# Substitutions in a nanobody against a bacterial carrier domain

A methionine, with its long and flexible nonpolar side chain, lies on a helix in the middle of this binding site, with acidic residues off to one side. The target is a bacterial carrier domain-containing protein, possibly just one domain of it, and the binder is a nanobody. Every structure and outcome here is a model's prediction, untested by experiment.

Target sequence: MSELQRLRDAFRTALDLPADAPVDDLRYQDNEKWDSLAHMSLVAAIEDEFSVMIDTDDVIGMSSFGEAVRILGKYGVDVK

Starting nanobody: QVQLVESGGGSVQPGGSLRLSCVVSGYISRVRAVGWFRQVPGKGLEWVSGILIRLGLAYYADSVKGRFTISQDNAKNTVYLQMNSLKPEDTAMYYCAALLKGSVTRPFLWYWGKGTQVTVSS

Predicted starting complex, target first:
């Protein structure tokens, strides 16, 4: 399973979305499913899936799927 | 298995304060977050506040932001909810819950305490 697919699945699980839901254009608090509670679950899911420890500023700044891809690159995970 | 025990509930007048405690035991290394939820009879469960344990980063529902503060004491495996400027609308059963890494088919699950009652009335 590609890193991109693993990240999409983490989003779907943490945000309680269907297994085939489009997630690439999601933004924090623009979608009702991605609220503060879901954000905590999402961060936990990403850290465990990719074995990374994301710093506070990056957790706060993870405001979109695209930002999640960029942030993981900082931690050595090449998504796509 | 994780166990959560809430305490600190009670009755208070509007404008008063209470501090809730949530003692977490068992599987502590798997706990990623602790949250507080509340339920008014006849209504659904409402998320109140949560904290990411590793970072100590706190989150709040809009209805309590500025009045409630979540904190942790890792030496005591305890999470606190300081509730100030309490309103009658804050009357509810308050539950703490822990977000743990689960199985392959359920990667993260919330595990719940039994609750502690908070009543705000004249």
């Amino acid at each position: 399973m590609s890193e991109l697919q693993r990240l999409r699945d983490a989003f779907r699980t943490a945000l309680d979305l269907p297994a085939d839901a489009p997630v690439d254009d999601l933004r924090y608090q623009d979608n009702e499913k991605w609220d503060s509670l879901a954000h905590m679950s999402l961060v936990a899911a990403i850290e465990d899936e990719f074995s990374v420890m994301i710093d506070t500023d990056d957790v706060i700044g993870m405001s979109s799927f695209g930002e999640a891809v960029r942030i993981l690159g900082k931690y050595g995970v090449d998504v796509k | 298995q994780v166990q959560l025990v809430e305490s600190g509930g009670g009755s208070v007048q509007p404008g008063g304060s209470l501090r809730l405690s949530c003692v977490v035991s068992g599987y502590i290394s798997r706990v990623r977050a602790v949250g507080w939820f509340r339920q008014v009879p006849g209504k659904g469960l409402e998320w109140v506040s949560g904290i990411l344990i590793r970072l100590g980063l706190a989150y709040y529902a809009d209805s309590v932001k500025g009045r409630f503060t979540i904190s942790q004491d890792n030496a005591k495996n305890t999470v606190y909810l300081q509730m100030n400027s309490l309103k009658p609308e804050d009357t509810a059963m308050y539950y703490c819950a822990a977000l743990l890494k689960g199985s392959v088919t359920r990667p993260f699950l919330w595990y719940w305490g039994k609750g502690t009652q908070v009543t705000v009335s004249s």

Numbering is sequential along each chain, without an antibody scheme. The methionine is the target's Met40, initially met by the binder's framework Trp47 and by Leu52 and Tyr59 in CDR2, the second of its three binding loops. Each variant makes substitutions in the current lead, the best nanobody so far, and is compared with it.

1. G56S+L100M ranks better and becomes the current lead. Neither position, in CDR2 and CDR3 respectively, touches the target steadily before or after. Elsewhere, the binder's Leu55 gains contact with target Asp55, and its Lys101 replaces Arg32 in a salt bridge to target Asp48. Any benefit is probably indirect, perhaps through loop shape.

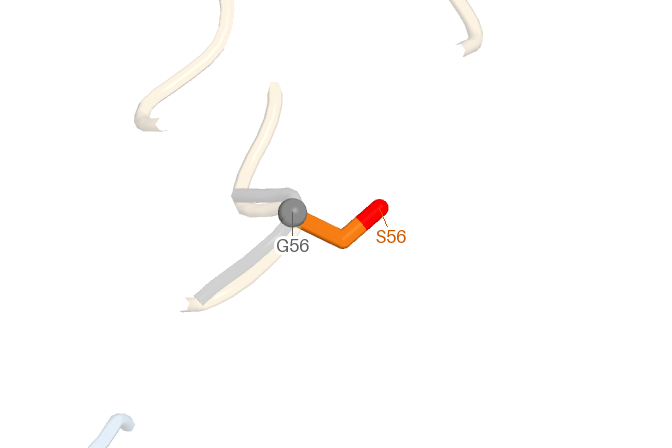
G56S, with no target residue close enough to draw; close-ups show old side chains gray, new ones orange and target residues blue. Dashes in these pictures mark polar contacts in a single prediction; some don't hold up in repeat predictions, and the text doesn't count them.

2. G50A+Y59S ranks far worse, and the model cannot place it confidently. Both sites are in CDR2: Gly50 only grazes target Met40, while Tyr59 lies against target Ser36, His39 and Met40. Serine cannot cover the same surface as a ring, though the added methyl at 50 could also contribute.

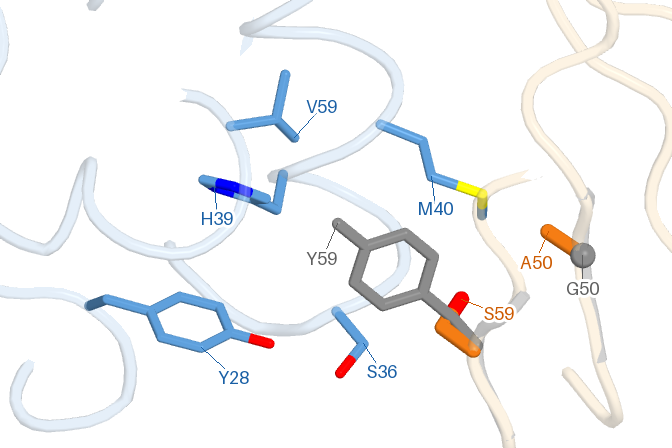
Y59S and G50A laid onto the lead's pose, near target Ser36, His39 and Met40.

3. L55F+L57V+Y59G is far less likely to bind, by the model, and has no reliable pose. In the lead's CDR2, Leu55 meets target Asp55 and Val59, and Leu57 meets target Thr56, Val59 and Ile60. Reshaping both while deleting the Tyr59 ring plausibly undoes much of the loop's nonpolar packing.

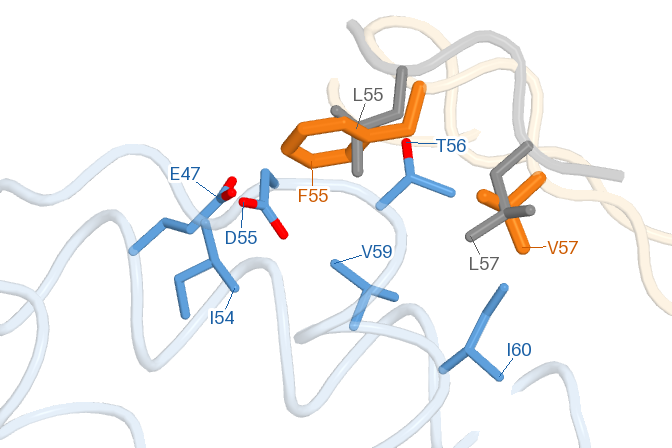
L55F and L57V near target Asp55, Thr56, Val59 and Ile60.

4. S56G+T105L ranks worse. Neither CDR2 position 56 nor CDR3 position 105 has steady target contacts in either form. With glycine restored, the binder's Leu55 loses target Asp55 and its Arg32 regains the bridge to target Asp48. This partial reversal hints that Ser56 helps position its neighbor, but T105L clouds the comparison.

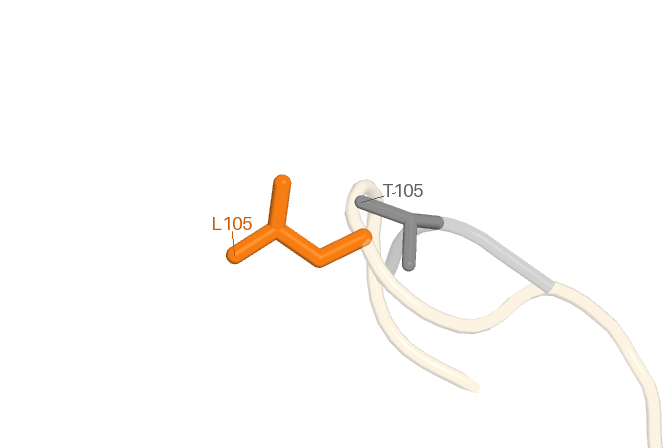
T105L, with no target residue close enough to draw.

5. With G50Y+K101N, the ranking is far worse and no dependable pose emerges. Tyrosine may crowd the spot where CDR2's Gly50 brushes target Met40. In CDR3, neutral asparagine cannot reproduce the salt bridge from Lys101 to target Asp48. Either could be costly.

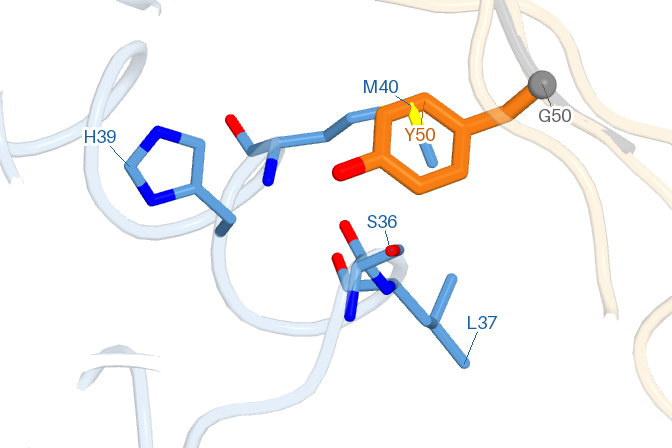
G50Y laid onto the lead's pose, near target Ser36, Leu37 and Met40.

6. R54Y+Y59Q+F108H ranks far worse, its placement uncertain. CDR2's Arg54 forms a salt bridge with target Glu47, rests on target Met53 and hydrogen-bonds to the target's Ile54 backbone. CDR3's Phe108 covers target Ala44, Ala45 and Asp48. The variant removes that arginine's charge, drops the Tyr59 ring and makes the ring at 108 more polar, so no single cause stands out.

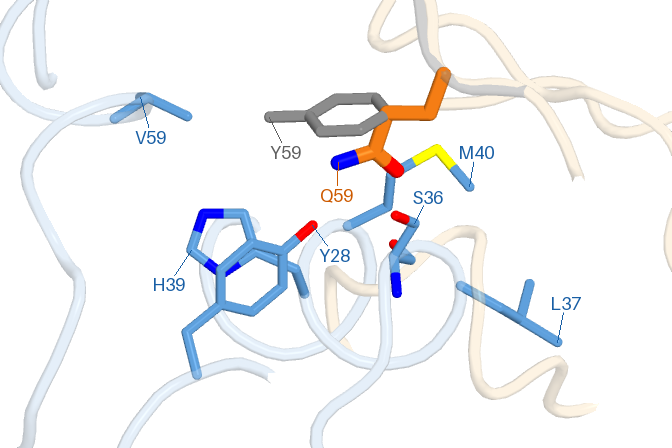
Y59Q laid onto the lead's pose, near target Ser36, His39 and Met40.

7. The model rates L55Y+K101S less likely to bind. In CDR2, Tyr55 keeps the leucine's contact with target Val59, trades target Asp55 for Glu47, Ile54 and Thr56, and hydrogen-bonds to Glu47 and the Ile54 backbone. In CDR3, Ser101 hardly reaches target Asp48, which instead engages the binder's Arg32 and Gly102 backbone. The new bonds may not repay the lost lysine bridge or the cost of stripping water from polar groups.

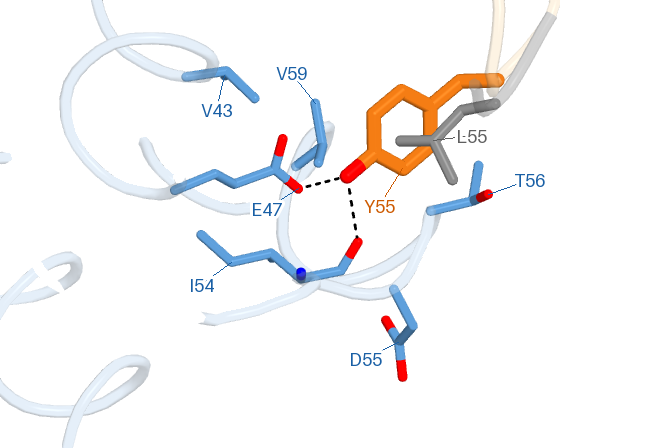
L55Y near target Glu47, Ile54, Thr56 and Val59.

8. Y59N+F108I ranks far worse, with no convincing pose. It removes the CDR2 ring over target His39 and Met40 and the CDR3 ring over target Ala44 and Ala45. Isoleucine is still nonpolar, but its branched shape may fit those small alanines less well than a flat ring.

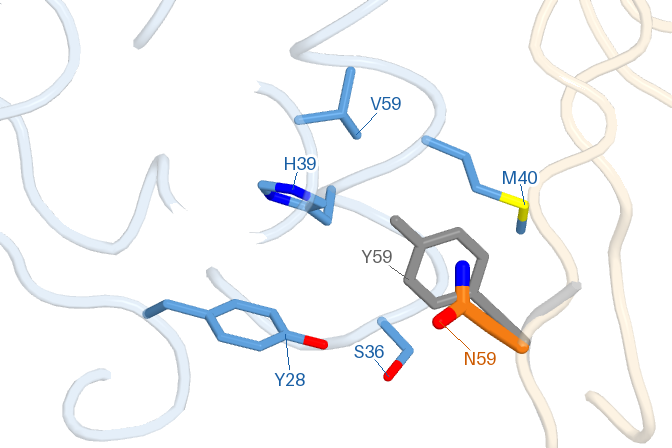
Y59N laid onto the lead's pose, near target Ser36, His39 and Met40.

9. For R32L+L57V+Y59V, predicted binding is far less likely, and the pose is unresolved. CDR1's Arg32, which rests on target Ala44, loses its charge near the acidic residues. In CDR2, the valines probably fall short of target Ile60 and Met40, suggesting that nonpolar character needs to come with enough reach.

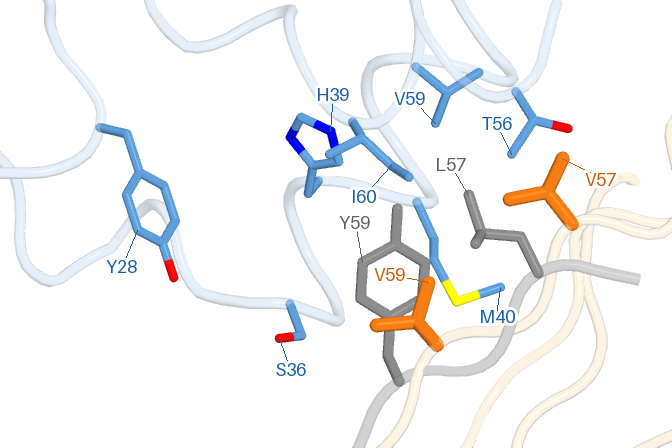
Y59V and L57V near target His39, Met40, Val59 and Ile60.

10. R54S+F108M also ranks far worse and lacks a trustworthy pose. Serine in CDR2 has neither arginine's length nor its charge for target Glu47, and methionine in CDR3 puts a flexible chain where a rigid ring covers target Ala44 and Ala45. Tyr59 is intact, so that ring alone is evidently insufficient.

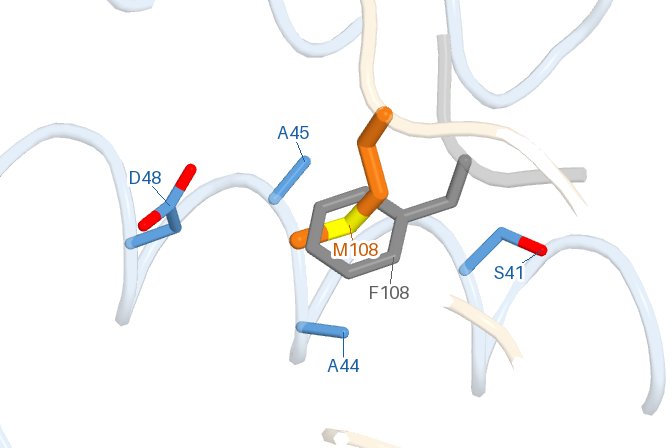
F108M near target Ala44, Ala45 and Asp48.

11. G50Y+R54L ranks far below the current lead, with no settled placement. This CDR2 pair again adds bulk beside target Met40, while leucine can offer neither a salt bridge to target Glu47 nor a side-chain hydrogen bond to the target's Ile54 backbone. The two effects cannot be separated.

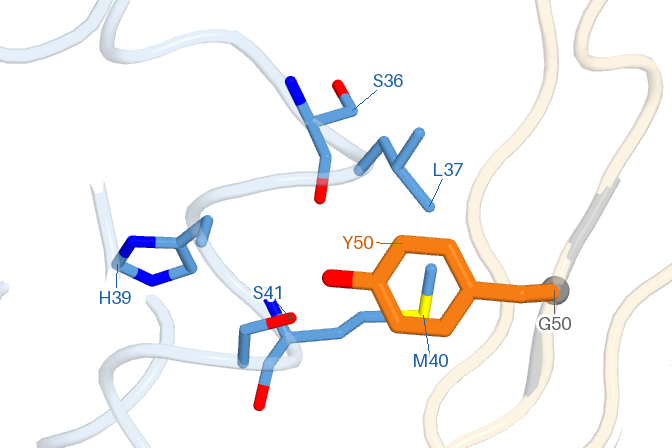
G50Y laid onto the lead's pose, near target Leu37, Met40 and Ser41.

12. R54K+L57I+Y59V, all in CDR2, is predicted to be far less likely to bind and is not docked confidently. Lysine keeps the charge facing target Glu47 but has fewer hydrogen-bonding options, and isoleucine branches differently against target Val59 and Ile60. Because the Tyr59 ring goes too, these conservative swaps may be blameless.

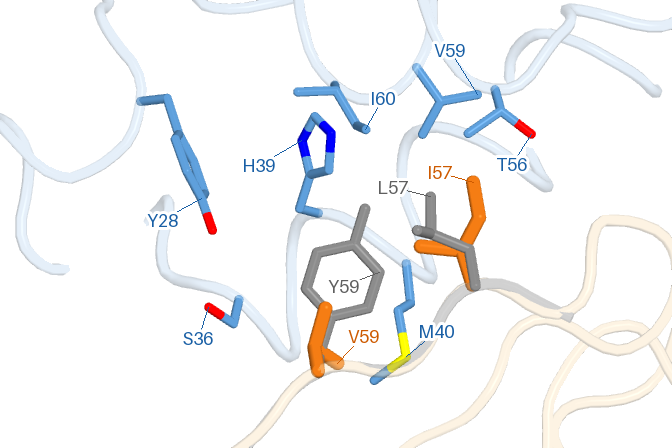
Y59V and L57I laid onto the lead's pose, near target Met40, Val59 and Ile60.

13. L52M+L99K+W110V ranks far worse, without a credible pose. CDR2's Leu52 sits on target Met40. In CDR3, Leu99 lightly touches target Met40, Ser41 and Ala44, and Trp110 covers target Leu37. A charge beside this largely nonpolar surface and the loss of tryptophan's broad ring are both plausible causes.

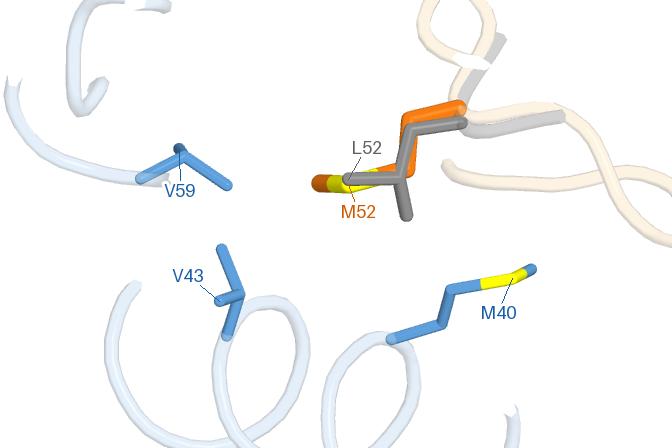
L52M near target Met40, Val43 and Val59.

14. Y59W+P107Y ranks better and takes over as the current lead. In CDR2, Trp59 keeps tyrosine's contacts with target Ser36, His39 and Met40 and extends to target Val59. In CDR3, Tyr107 rests on target Thr13, as proline does. Wider aromatic coverage may help, as may releasing proline's backbone constraint.

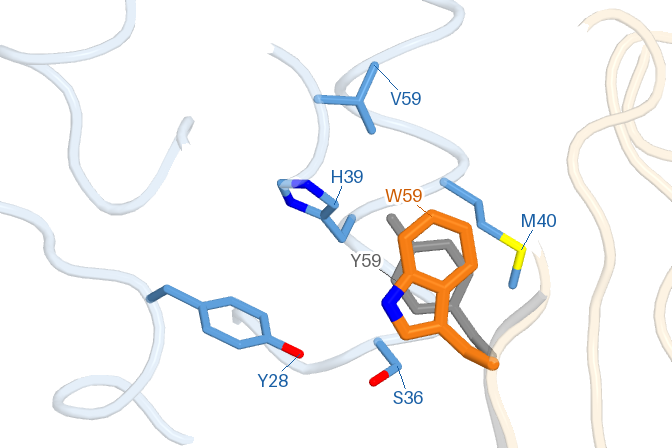
Y59W near target Ser36, His39, Met40 and Val59.

15. L52K+K101N ranks far worse, and the model finds no firm pose. It replaces CDR2's nonpolar contact on target Met40 with a charged side chain and removes CDR3's salt bridge to target Asp48. Net charge is unchanged, which suggests that where the charge sits matters.

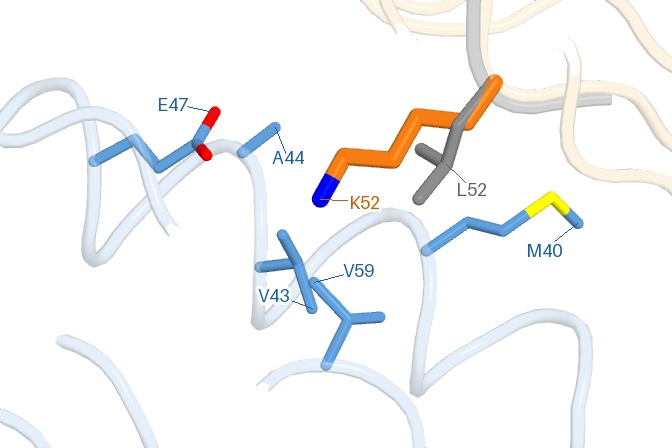
L52K laid onto the lead's pose, near target Met40, Val43 and Glu47.

16. By the model, R32N+L99E+F108I is far less likely to bind, and its position is uncertain. CDR1 loses its arginine over target Ala44, while CDR3 gains an acid near target Met40 and loses its ring over target Ala44 and Ala45. A more negative binder probably suits nearby target Glu47 and Asp48 poorly.

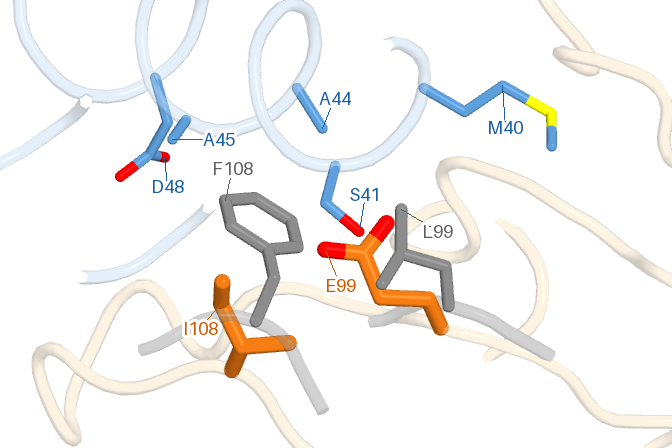
F108I and L99E laid onto the lead's pose, near target Met40, Ala44 and Asp48.

17. R32Y+L52Y+F108Y ranks worse. CDR1's Tyr32 still meets target Ala44. CDR2's Tyr52 leaves target Met40 for Val43, Ala44 and Glu47, hydrogen-bonding to the last. CDR3's Tyr108 stays on target Ala44 and Ala45 and hydrogen-bonds to target Asp48. The pose survives, but those bonds apparently do not offset losing a positive charge and the leucine on Met40.

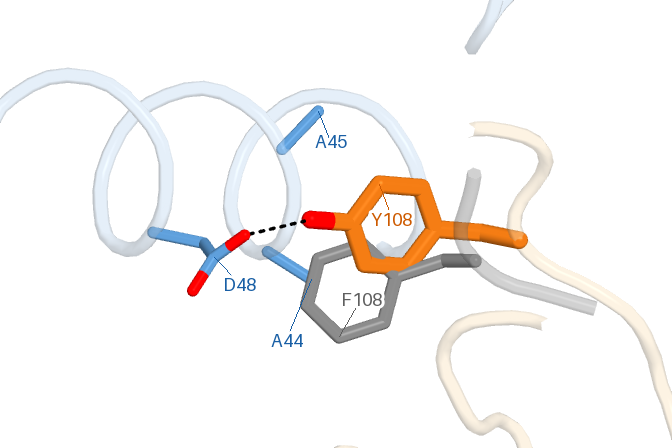
F108Y near target Ala44, Ala45 and Asp48.

18. A33G+W59T+L99Q ranks far worse and cannot be placed with confidence. CDR1's Ala33 and CDR3's Leu99 only skim target Met40, whereas CDR2's Trp59 packs against it. All three substitutions reduce nonpolar surface around that methionine, and the missing ring is the likeliest, though unproven, cause.

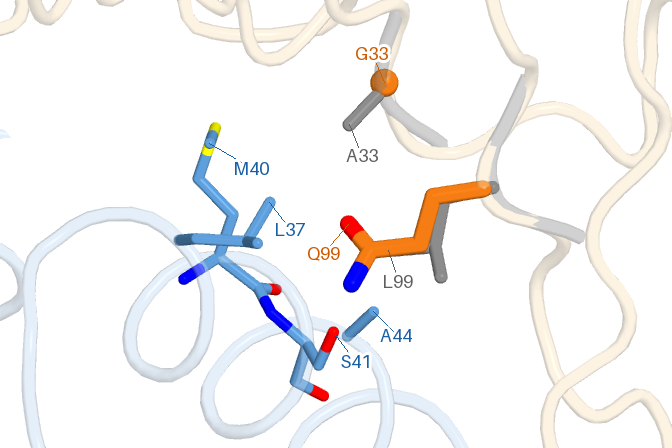
L99Q and A33G laid onto the lead's pose, near target Met40, Ser41 and Ala44.

19. W59Y+G102N+Y107I ranks better and becomes the current lead. CDR2's restored Tyr59 gives up target Val59 but retains Ser36, His39 and Met40. In CDR3, Ile107 keeps the contact with target Thr13, and Asn102, like glycine, has no steady partner. The binder's Arg32 gains a salt bridge to target Glu47, which may contribute. Tryptophan's extra reach is evidently dispensable here.

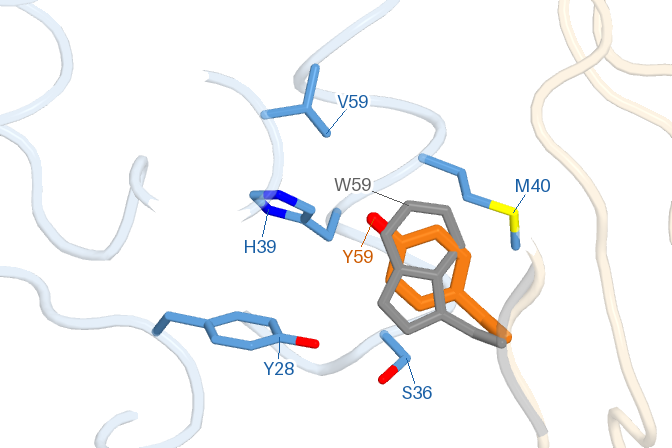
W59Y near target Ser36, His39, Met40 and Val59.

This last variant is the best overall, ranking far better than the start, with a confidently predicted interface. It carries G56S+L100M+G102N+P107I, and of these positions only 107 steadily touches the target.

Final nanobody: QVQLVESGGGSVQPGGSLRLSCVVSGYISRVRAVGWFRQVPGKGLEWVSGILIRLSLAYYADSVKGRFTISQDNAKNTVYLQMNSLKPEDTAMYYCAALMKNSVTRIFLWYWGKGTQVTVSS

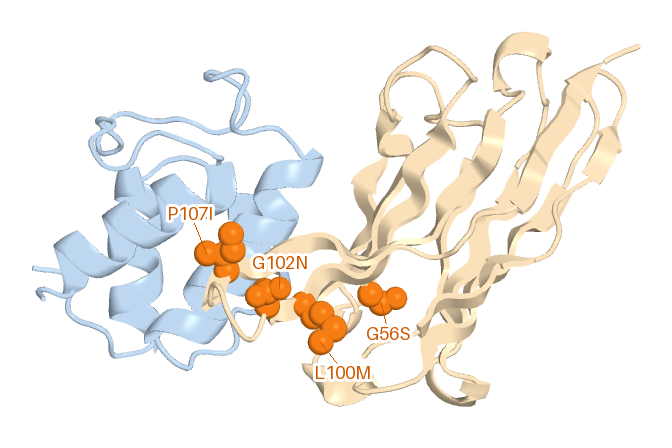
The final complex, with the target pale blue, the binder pale orange and side chains that differ from the start as orange spheres.

The predictions favor a nonpolar cover over the target's Leu37 and Met40, supplied by the binder's Phe37, Trp47, Leu52 and Trp110, with a large aromatic at binder position 59. Tyrosine and tryptophan both serve there, while every variant with a smaller, nonaromatic residue loses its pose. The binder's Leu55 and Leu57 cover the patch around target Val59, its Phe108 lies over target Ala44 and Ala45, and its Ile107 meets target Thr13.

At the acidic edge, the model favors long, positive side chains: binder Arg54 for target Glu47, Lys101 for target Asp48, and Arg32 for both. It disfavors variants that shrink the aromatic contacts, enlarge binder Gly50, put charge against target Met40 or trade positive residues for neutral hydrogen bonds. Since substitutions always come in groups, these preferences are inferences. The predicted gains come from preserving the core chemistry while varying loop positions around it.